# Side chains at the interface of a minibinder and a bacteriocin immunity protein

The starting design is a 63-residue minibinder that lays its second and third helices against a largely helical surface of its target, the bacteriocin immunity protein of Secundilactobacillus kimchicus.

Target sequence (possibly one domain of the protein): MEVTKEQLNQLVDKAVEEKLSAMVDKPKRPREWTKLSQEIENHLSHFGNPDAYQLKNSINTILRIKLHVRNVYQINSSNINEARKIVQGLLNTI

Starting design: MDAIERVKERYERIAEKIKEKGLPEFYELFPEVFEAALEEAKKSGDFDDVNAALNFGEFIARH

The predicted pose of the binder on its target:
Amino acid sequence: MEVTKEQLNQLVDKAVEEKLSAMVDKPKRPREWTKLSQEIENHLSHFGNPDAYQLKNSINTILRIKLHVRNVYQINSSNINEARKIVQGLLNTI
Amino acid sequence: MDAIERVKERYERIAEKIKEKGLPEFYELFPEVFEAALEEAKKSGDFDDVNAALNFGEFIARH
């Protein structure tokens, strides 16, 4: 199976463009959650996969339960301060 | 042993290790999250959230 570097770059660029277009056409991901999610991923990156991936999933689940929301996209300006406190507590334990 | 008993036993082992390590930030959070996830799993039959909570607890208990 061969994929040239150029073909890979084109696939990545297309996927990014399609994702950005979908974000404009769908209910938007709240800015507060987007920033927090990126901070979590950045913190977890040094664990490597699959640990980083599994920890992110667990943190998302714990946030949903503690904040009484069904979806992390319900983390917004009204509950972001509480979400950040929960995340900080969780990241401090690992 | 059924699924509910299995996850309760796993929870108890993890919770004891967290207590031994002295992780006070997690003492109240972990039981609360586990019980809420378990109640939902009893209704839905879906244990994904229970397992996610237990995986996190086990990770911090090991590290």
């Amino acid at each position: 199976m061969e994929v040239t570097k150029e073909q890979l770059n084109q696939l990545v660029d297309k996927a990014v463009e399609e994702k950005l277009s979908a974000m404009v056409d769908k209910p938007k991901r709240p800015r507060e959650w987007t920033k927090l999610s990126q901070e979590i991923e950045n913190h977890l990156s040094h664990f490597g996969n699959p640990d980083a991936y599994q920890l992110k999933n667990s943190i998302n689940t714990i946030l949903r339960i503690k904040l009484h929301v069904r979806n992390v996209y319900q983390i917004n300006s009204s509950n972001i301060n509480e979400a950040r406190k929960i995340v900080q507590g969780l990241l401090n334990t690992i | 042993m059924d699924a509910i008993e299995r996850v309760k036993e796993r929870y108890e082992r993890i919770a004891e290790k967290i207590k031994e390590k002295g992780l006070p930030e997690f003492y109240e959070l972990f039981p609360e999250v586990f019980e809420a996830a378990l109640e939902e799993a009893k209704k839905s039959g879906d244990f994904d959230d229970v397992n996610a909570a237990l995986n996190f607890g086990e990770f911090i208990a090991r590290h």

On binder helix 3, F56 sits among target L55, S58, I59, I62, L90 and I94, while binder F59 and I60 extend the hydrophobic surface. Binder A52 makes a backbone hydrogen bond to target S58, and binder D49 forms a salt bridge with target R64. From helix 2, F26, L29 and V33 together cover target I62, I65, K66 and L90, and binder E32 forms a salt bridge with that lysine.

All structures and binding effects described here are a model's predictions, with no experiment behind them. Each variant is built from and compared with the working design, the best so far. Replacements are always in the binder.

## 1. V33->T + A52->V + F56->W

V33 touches target I62, I65 and K66, A52 meets target S58 and T61, and F56 fills the central hydrophobic patch. Predicted binding is far weaker. W56 keeps the old ring's partners, but T33 retains only target I62 and V52 loses the hydrogen bond. Extra bulk may shift helix 3, though no single replacement can be blamed.

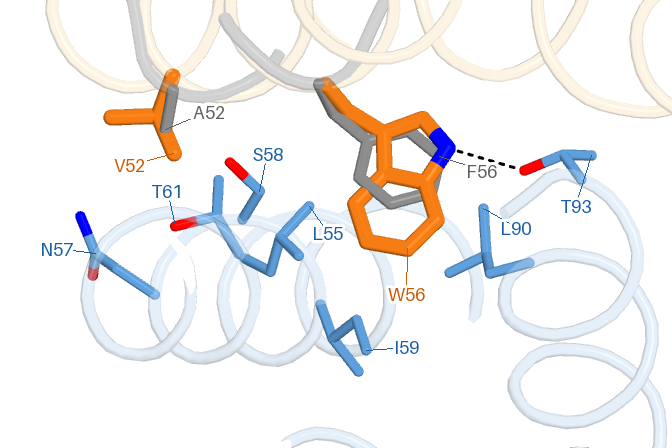
F56->W and A52->V, with old side chains gray, new ones orange, and target residues including L55, S58, T61 and L90 blue. In every panel, a dashed line is a polar contact in that particular model; the text follows the consensus of the predictions, so the two can differ.

## 2. F59->L

F59 spans target F47, D51, L55 and I94. The replacement is expected to hurt. Leucine reaches only target L55, and nearby contacts thin out, although binder F26 gains target T93. The smaller side chain probably cannot cover what the ring does.

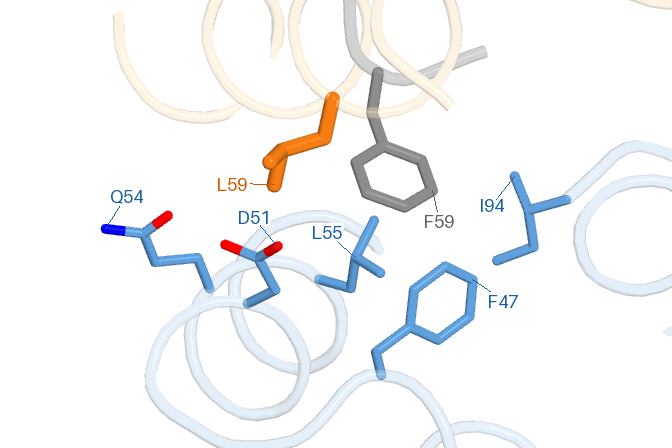
F59->L beside target F47, D51, L55 and I94.

## 3. V33->T

V33, which rests on target I62, I65 and K66, now changes alone. This variant is predicted to bind more weakly. T33 keeps both isoleucines, but it and binder E32 no longer lie against target K66. Threonine has nearly valine's shape, so its polar hydroxyl is the likely cost. The steeper drop in variant 1 suggests further harm from the other replacements there.

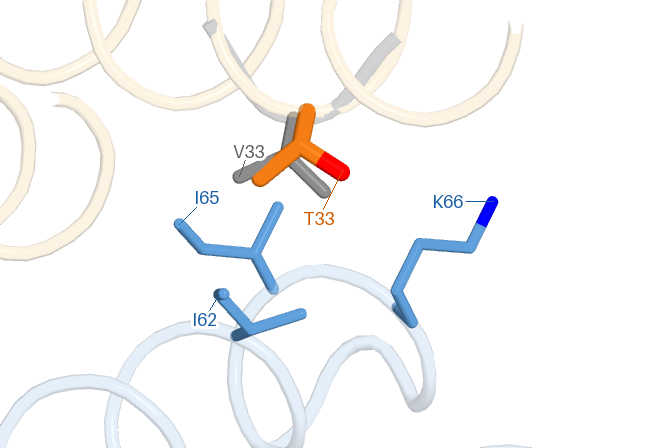
V33->T beside target I62, I65 and K66.

## 4. A52->V + F59->G

A52 sits against target S58 and T61, and F59 covers the patch around target F47 and L55. By the model, this variant is much less likely to bind. No reliable placement emerges, so new contacts cannot be read. Glycine removes the ring and tends to loosen helices, while valine may crowd the target.

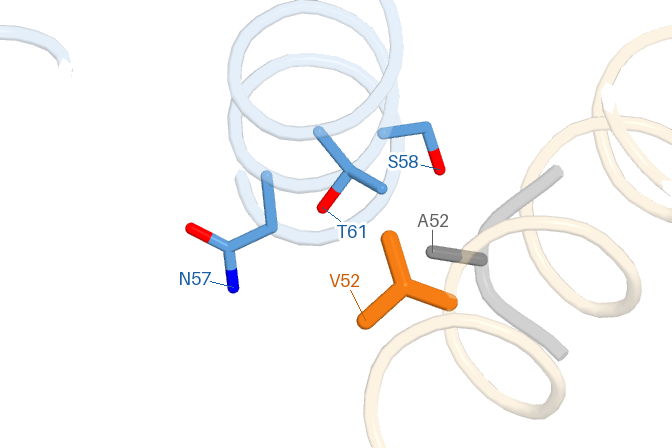
A52->V beside target N57, S58 and T61.

## 5. V33->M + A36->I + D49->L

V33 contacts target I62, I65 and K66, A36 grazes target I65, and D49 touches target T61 while pairing with R64. Together, the replacements are expected to hurt badly. The model cannot settle on a bound arrangement. Leucine cannot form the salt bridge, and the larger helix 2 side chains may not fit.

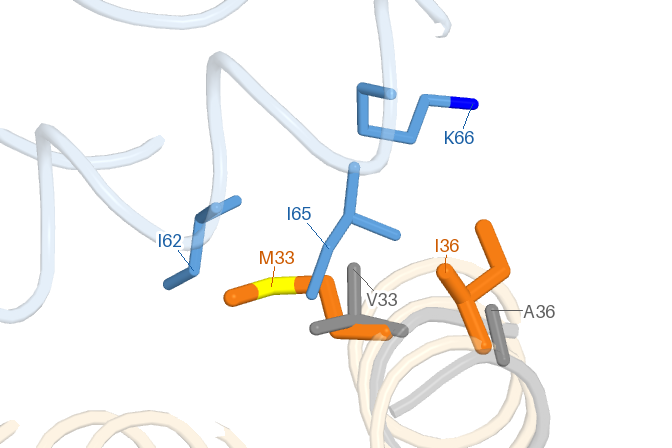
V33->M and A36->I, overlaid on the working design's pose, near target I62, I65 and K66.

## 6. A37->V + N55->I + F56->L

Binder A37 and N55 lightly brush target I65 and S58, respectively, while F56 occupies the central patch. Predicted binding falls sharply, and the binder's position becomes uncertain. Losing the central ring is a plausible cause, but its effect is not isolated.

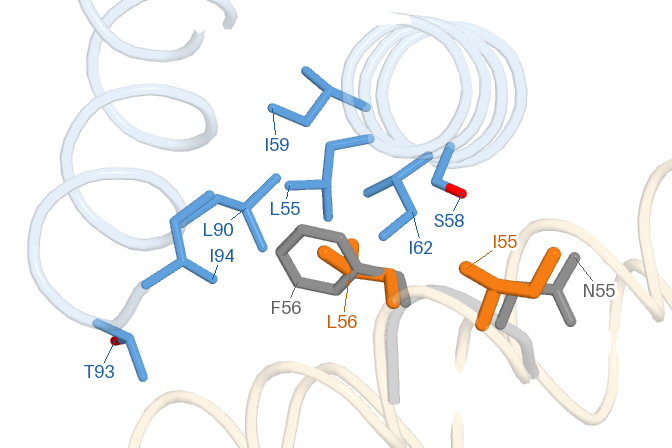
F56->L and N55->I near target L55, S58, I59, I62 and L90.

## 7. D49->Y + A52->V

Both original residues touch target T61; D49 also pairs with target R64, and A52 hydrogen-bonds to target S58. The variant is predicted to bind far more weakly and has no dependable pose. Removing the charge and adding bulk where the helices approach closely could both contribute.

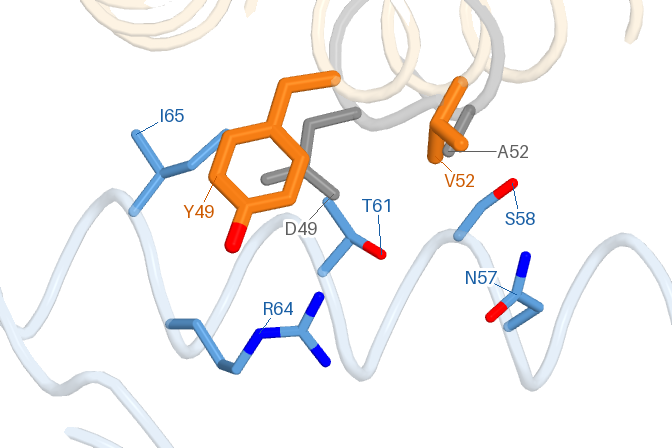
D49->Y and A52->V near target S58, T61 and R64.

## 8. E32->H + F56->L + F59->I

E32 pairs with target K66, while the two phenylalanines cover the surface from target F47 to I62 and L90. The model makes binding much less likely. H32 has no stable partner, L56 keeps only target S58, I62 and I94, and binder I59 touches just target Q54 and L55. New edge contacts from binder F26 and H63 apparently cannot offset the lost salt bridge and rings.

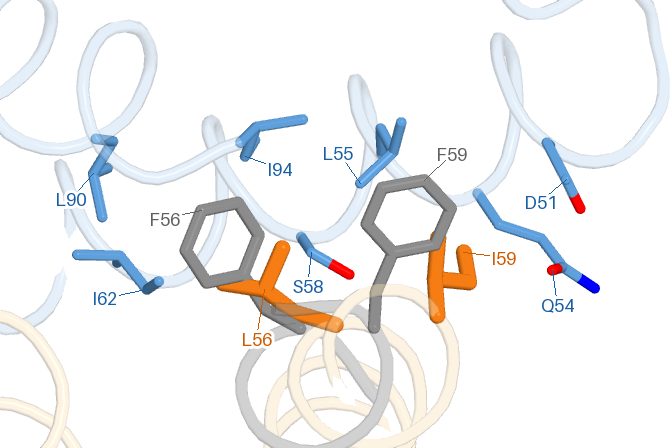
F56->L and F59->I near target Q54, L55, S58, I62 and I94.

## 9. I60->E

I60 leans on target T93 and I94. This replacement alone is expected to hurt greatly. The binder can no longer be placed with confidence. A likely reason is that glutamate's charge gives up water beside a largely nonpolar patch without gaining a positive partner.

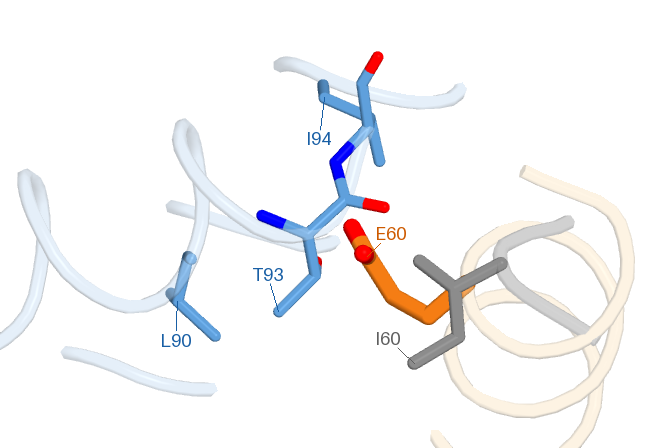
I60->E, overlaid on the working design's pose, near target L90, T93 and I94.

## 10. H63->Q

H63, the binder's last residue, lies in a loop with no consistent target contact. Predicted binding is stronger, and Q63 enters the working design. Glutamine skims target F47, T93 and I94. Its flexible, neutral side chain may suit this edge, although such light contacts explain little.

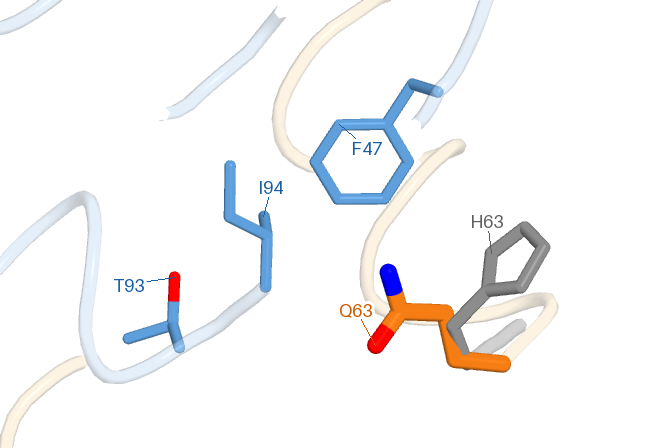
H63->Q beside target F47, T93 and I94.

## 11. D46->N + I60->T

D46 lies in a loop without a regular target partner, and I60 now rests only on target T93. The variant is predicted to bind more tightly, so both replacements carry forward. T60 touches target T93 and I94, while N46 still has no lasting contact. A small, uncharged residue may fit position 60 well, but removing the loop's charge could also matter.

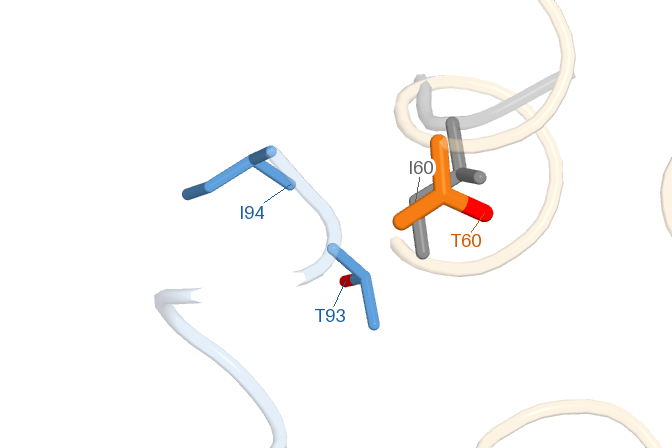
I60->T beside target T93 and I94.

## 12. V33->L + T60->I

In the working design, V33 meets target I62 and K66, and T60 meets target T93 and I94. Much weaker binding is predicted. L33 trades target K66 for I65, and I60 only grazes target I94. Binder F26, E32 and F56 lose their packing against target L90, K66 and L55, respectively. Such scattered losses suggest that the added bulk nudges the binder out of place.

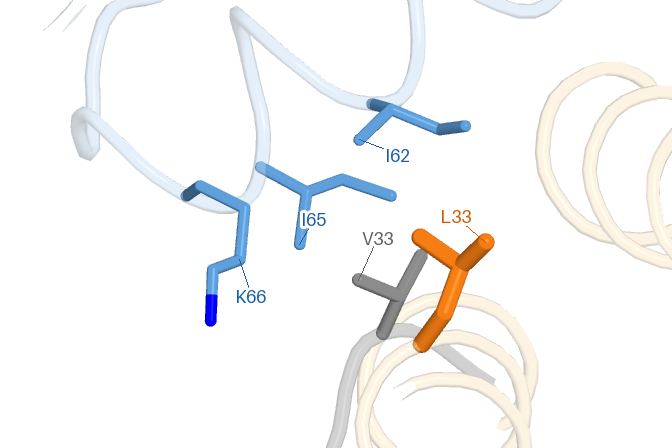
V33->L beside target I62, I65 and K66.

## 13. A37->R + A52->D + F59->Y

A37 just reaches target I65, A52 meets target S58 and T61, and F59 spans target F47, D51, L55 and I94. This combination is far less likely to bind, by the model, and yields no trustworthy pose. A charge at the snug position 52 is one suspect, but the long arginine or tyrosine's hydroxyl could also interfere.

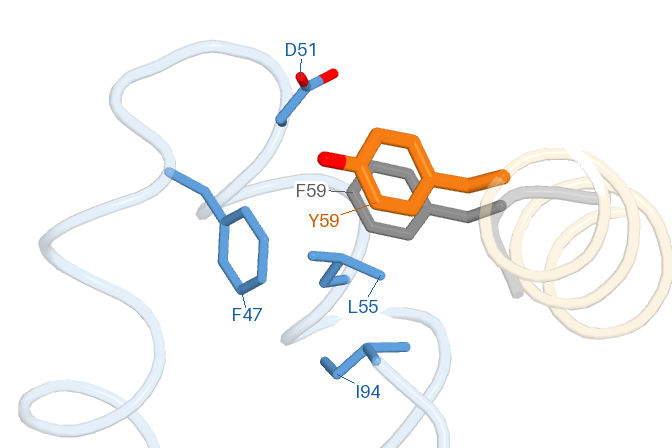
F59->Y, overlaid on the working design's pose, near target F47, D51, L55 and I94.

## 14. A53->V

A53, on helix 3, makes no persistent target contact. Predicted binding is essentially unchanged, and the working design keeps alanine. Valine brushes target T61, I62 and I65, while binder L29 gains target L90 and binder V33 gains target I65. Added contacts evidently need not improve the prediction.

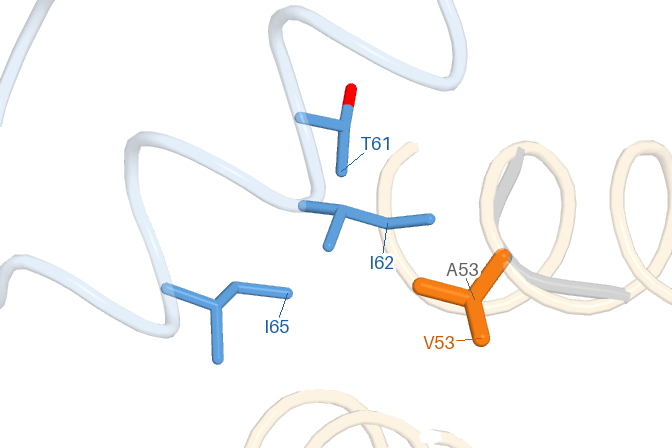
A53->V beside target T61, I62 and I65.

## 15. A52->G

A52 hydrogen-bonds to target S58 and rests against target T61. Removing its methyl group is expected to hurt severely. Glycine keeps the hydrogen bond but loses target T61, while binder L29 and V33 make the same gains as in variant 14. The methyl probably both fills a small space and steadies the helix.

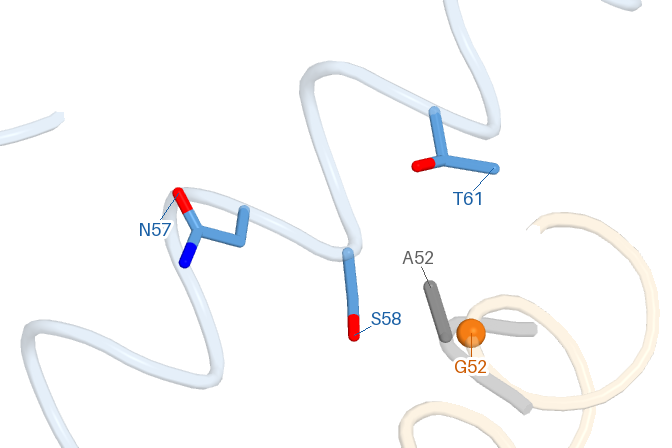
A52->G beside target N57, S58 and T61.

## 16. I4->A + F26->L + T60->V

I4, on helix 1, has no regular target contact. F26 touches target L90 and T93, and T60 touches target T93 and I94. The set is expected to help and joins the working design. L26 and V60 each keep only target T93, and binder V33 loses target K66. However, binder E25 gains target G89 and T93, and binder L29 gains target L90. A smaller residue at 26 may let helix 2 settle closer, though credit cannot be divided among the replacements.

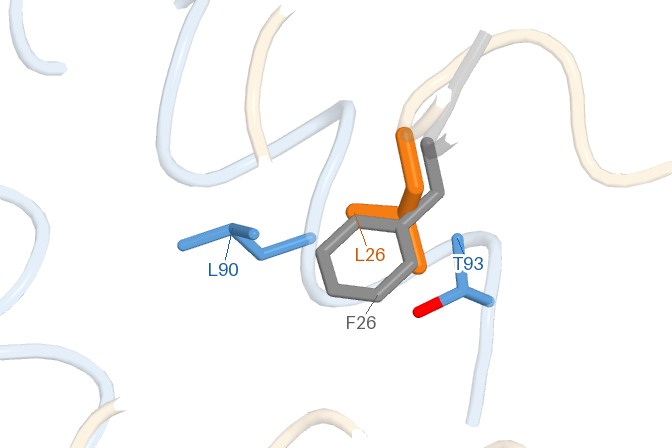
F26->L beside target L90 and T93.

## The final design and what the target wants

Variant 16 is the best overall. It carries I4->A + F26->L + D46->N + I60->V + H63->Q and is predicted to bind far more tightly than the starting design.

Final design: MDAAERVKERYERIAEKIKEKGLPELYELFPEVFEAALEEAKKSGNFDDVNAALNFGEFVARQ

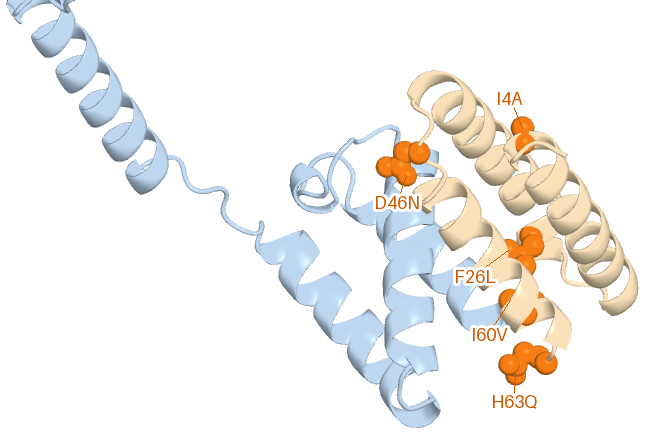
The final complex, with the target pale blue, the binder pale orange, and side chains that differ from the start as orange spheres.

The predictions favor preserving the center of the interface. That means phenylalanine at binder 56 and 59 over the target's hydrophobic surface, alanine at 52 against target S58 and T61, and valine at 33 beside target I62 and I65. Single replacements support the choices at 33, 52 and 59. The case for F56, and for the acidic E32 and D49 opposite target K66 and R64, rests on contacts and combined replacements.

Predicted gains come from changes around the periphery. Glutamine at binder 63 helps alone, while leucine at 26 and a small, uncharged threonine or valine at 60 appear in favorable combinations. The predictions argue against glutamate at 60, threonine at 33, glycine at 52 and shrinking the ring at 59. Less directly, they disfavor extra bulk at 33 or 52, replacing F56, and giving up either salt bridge.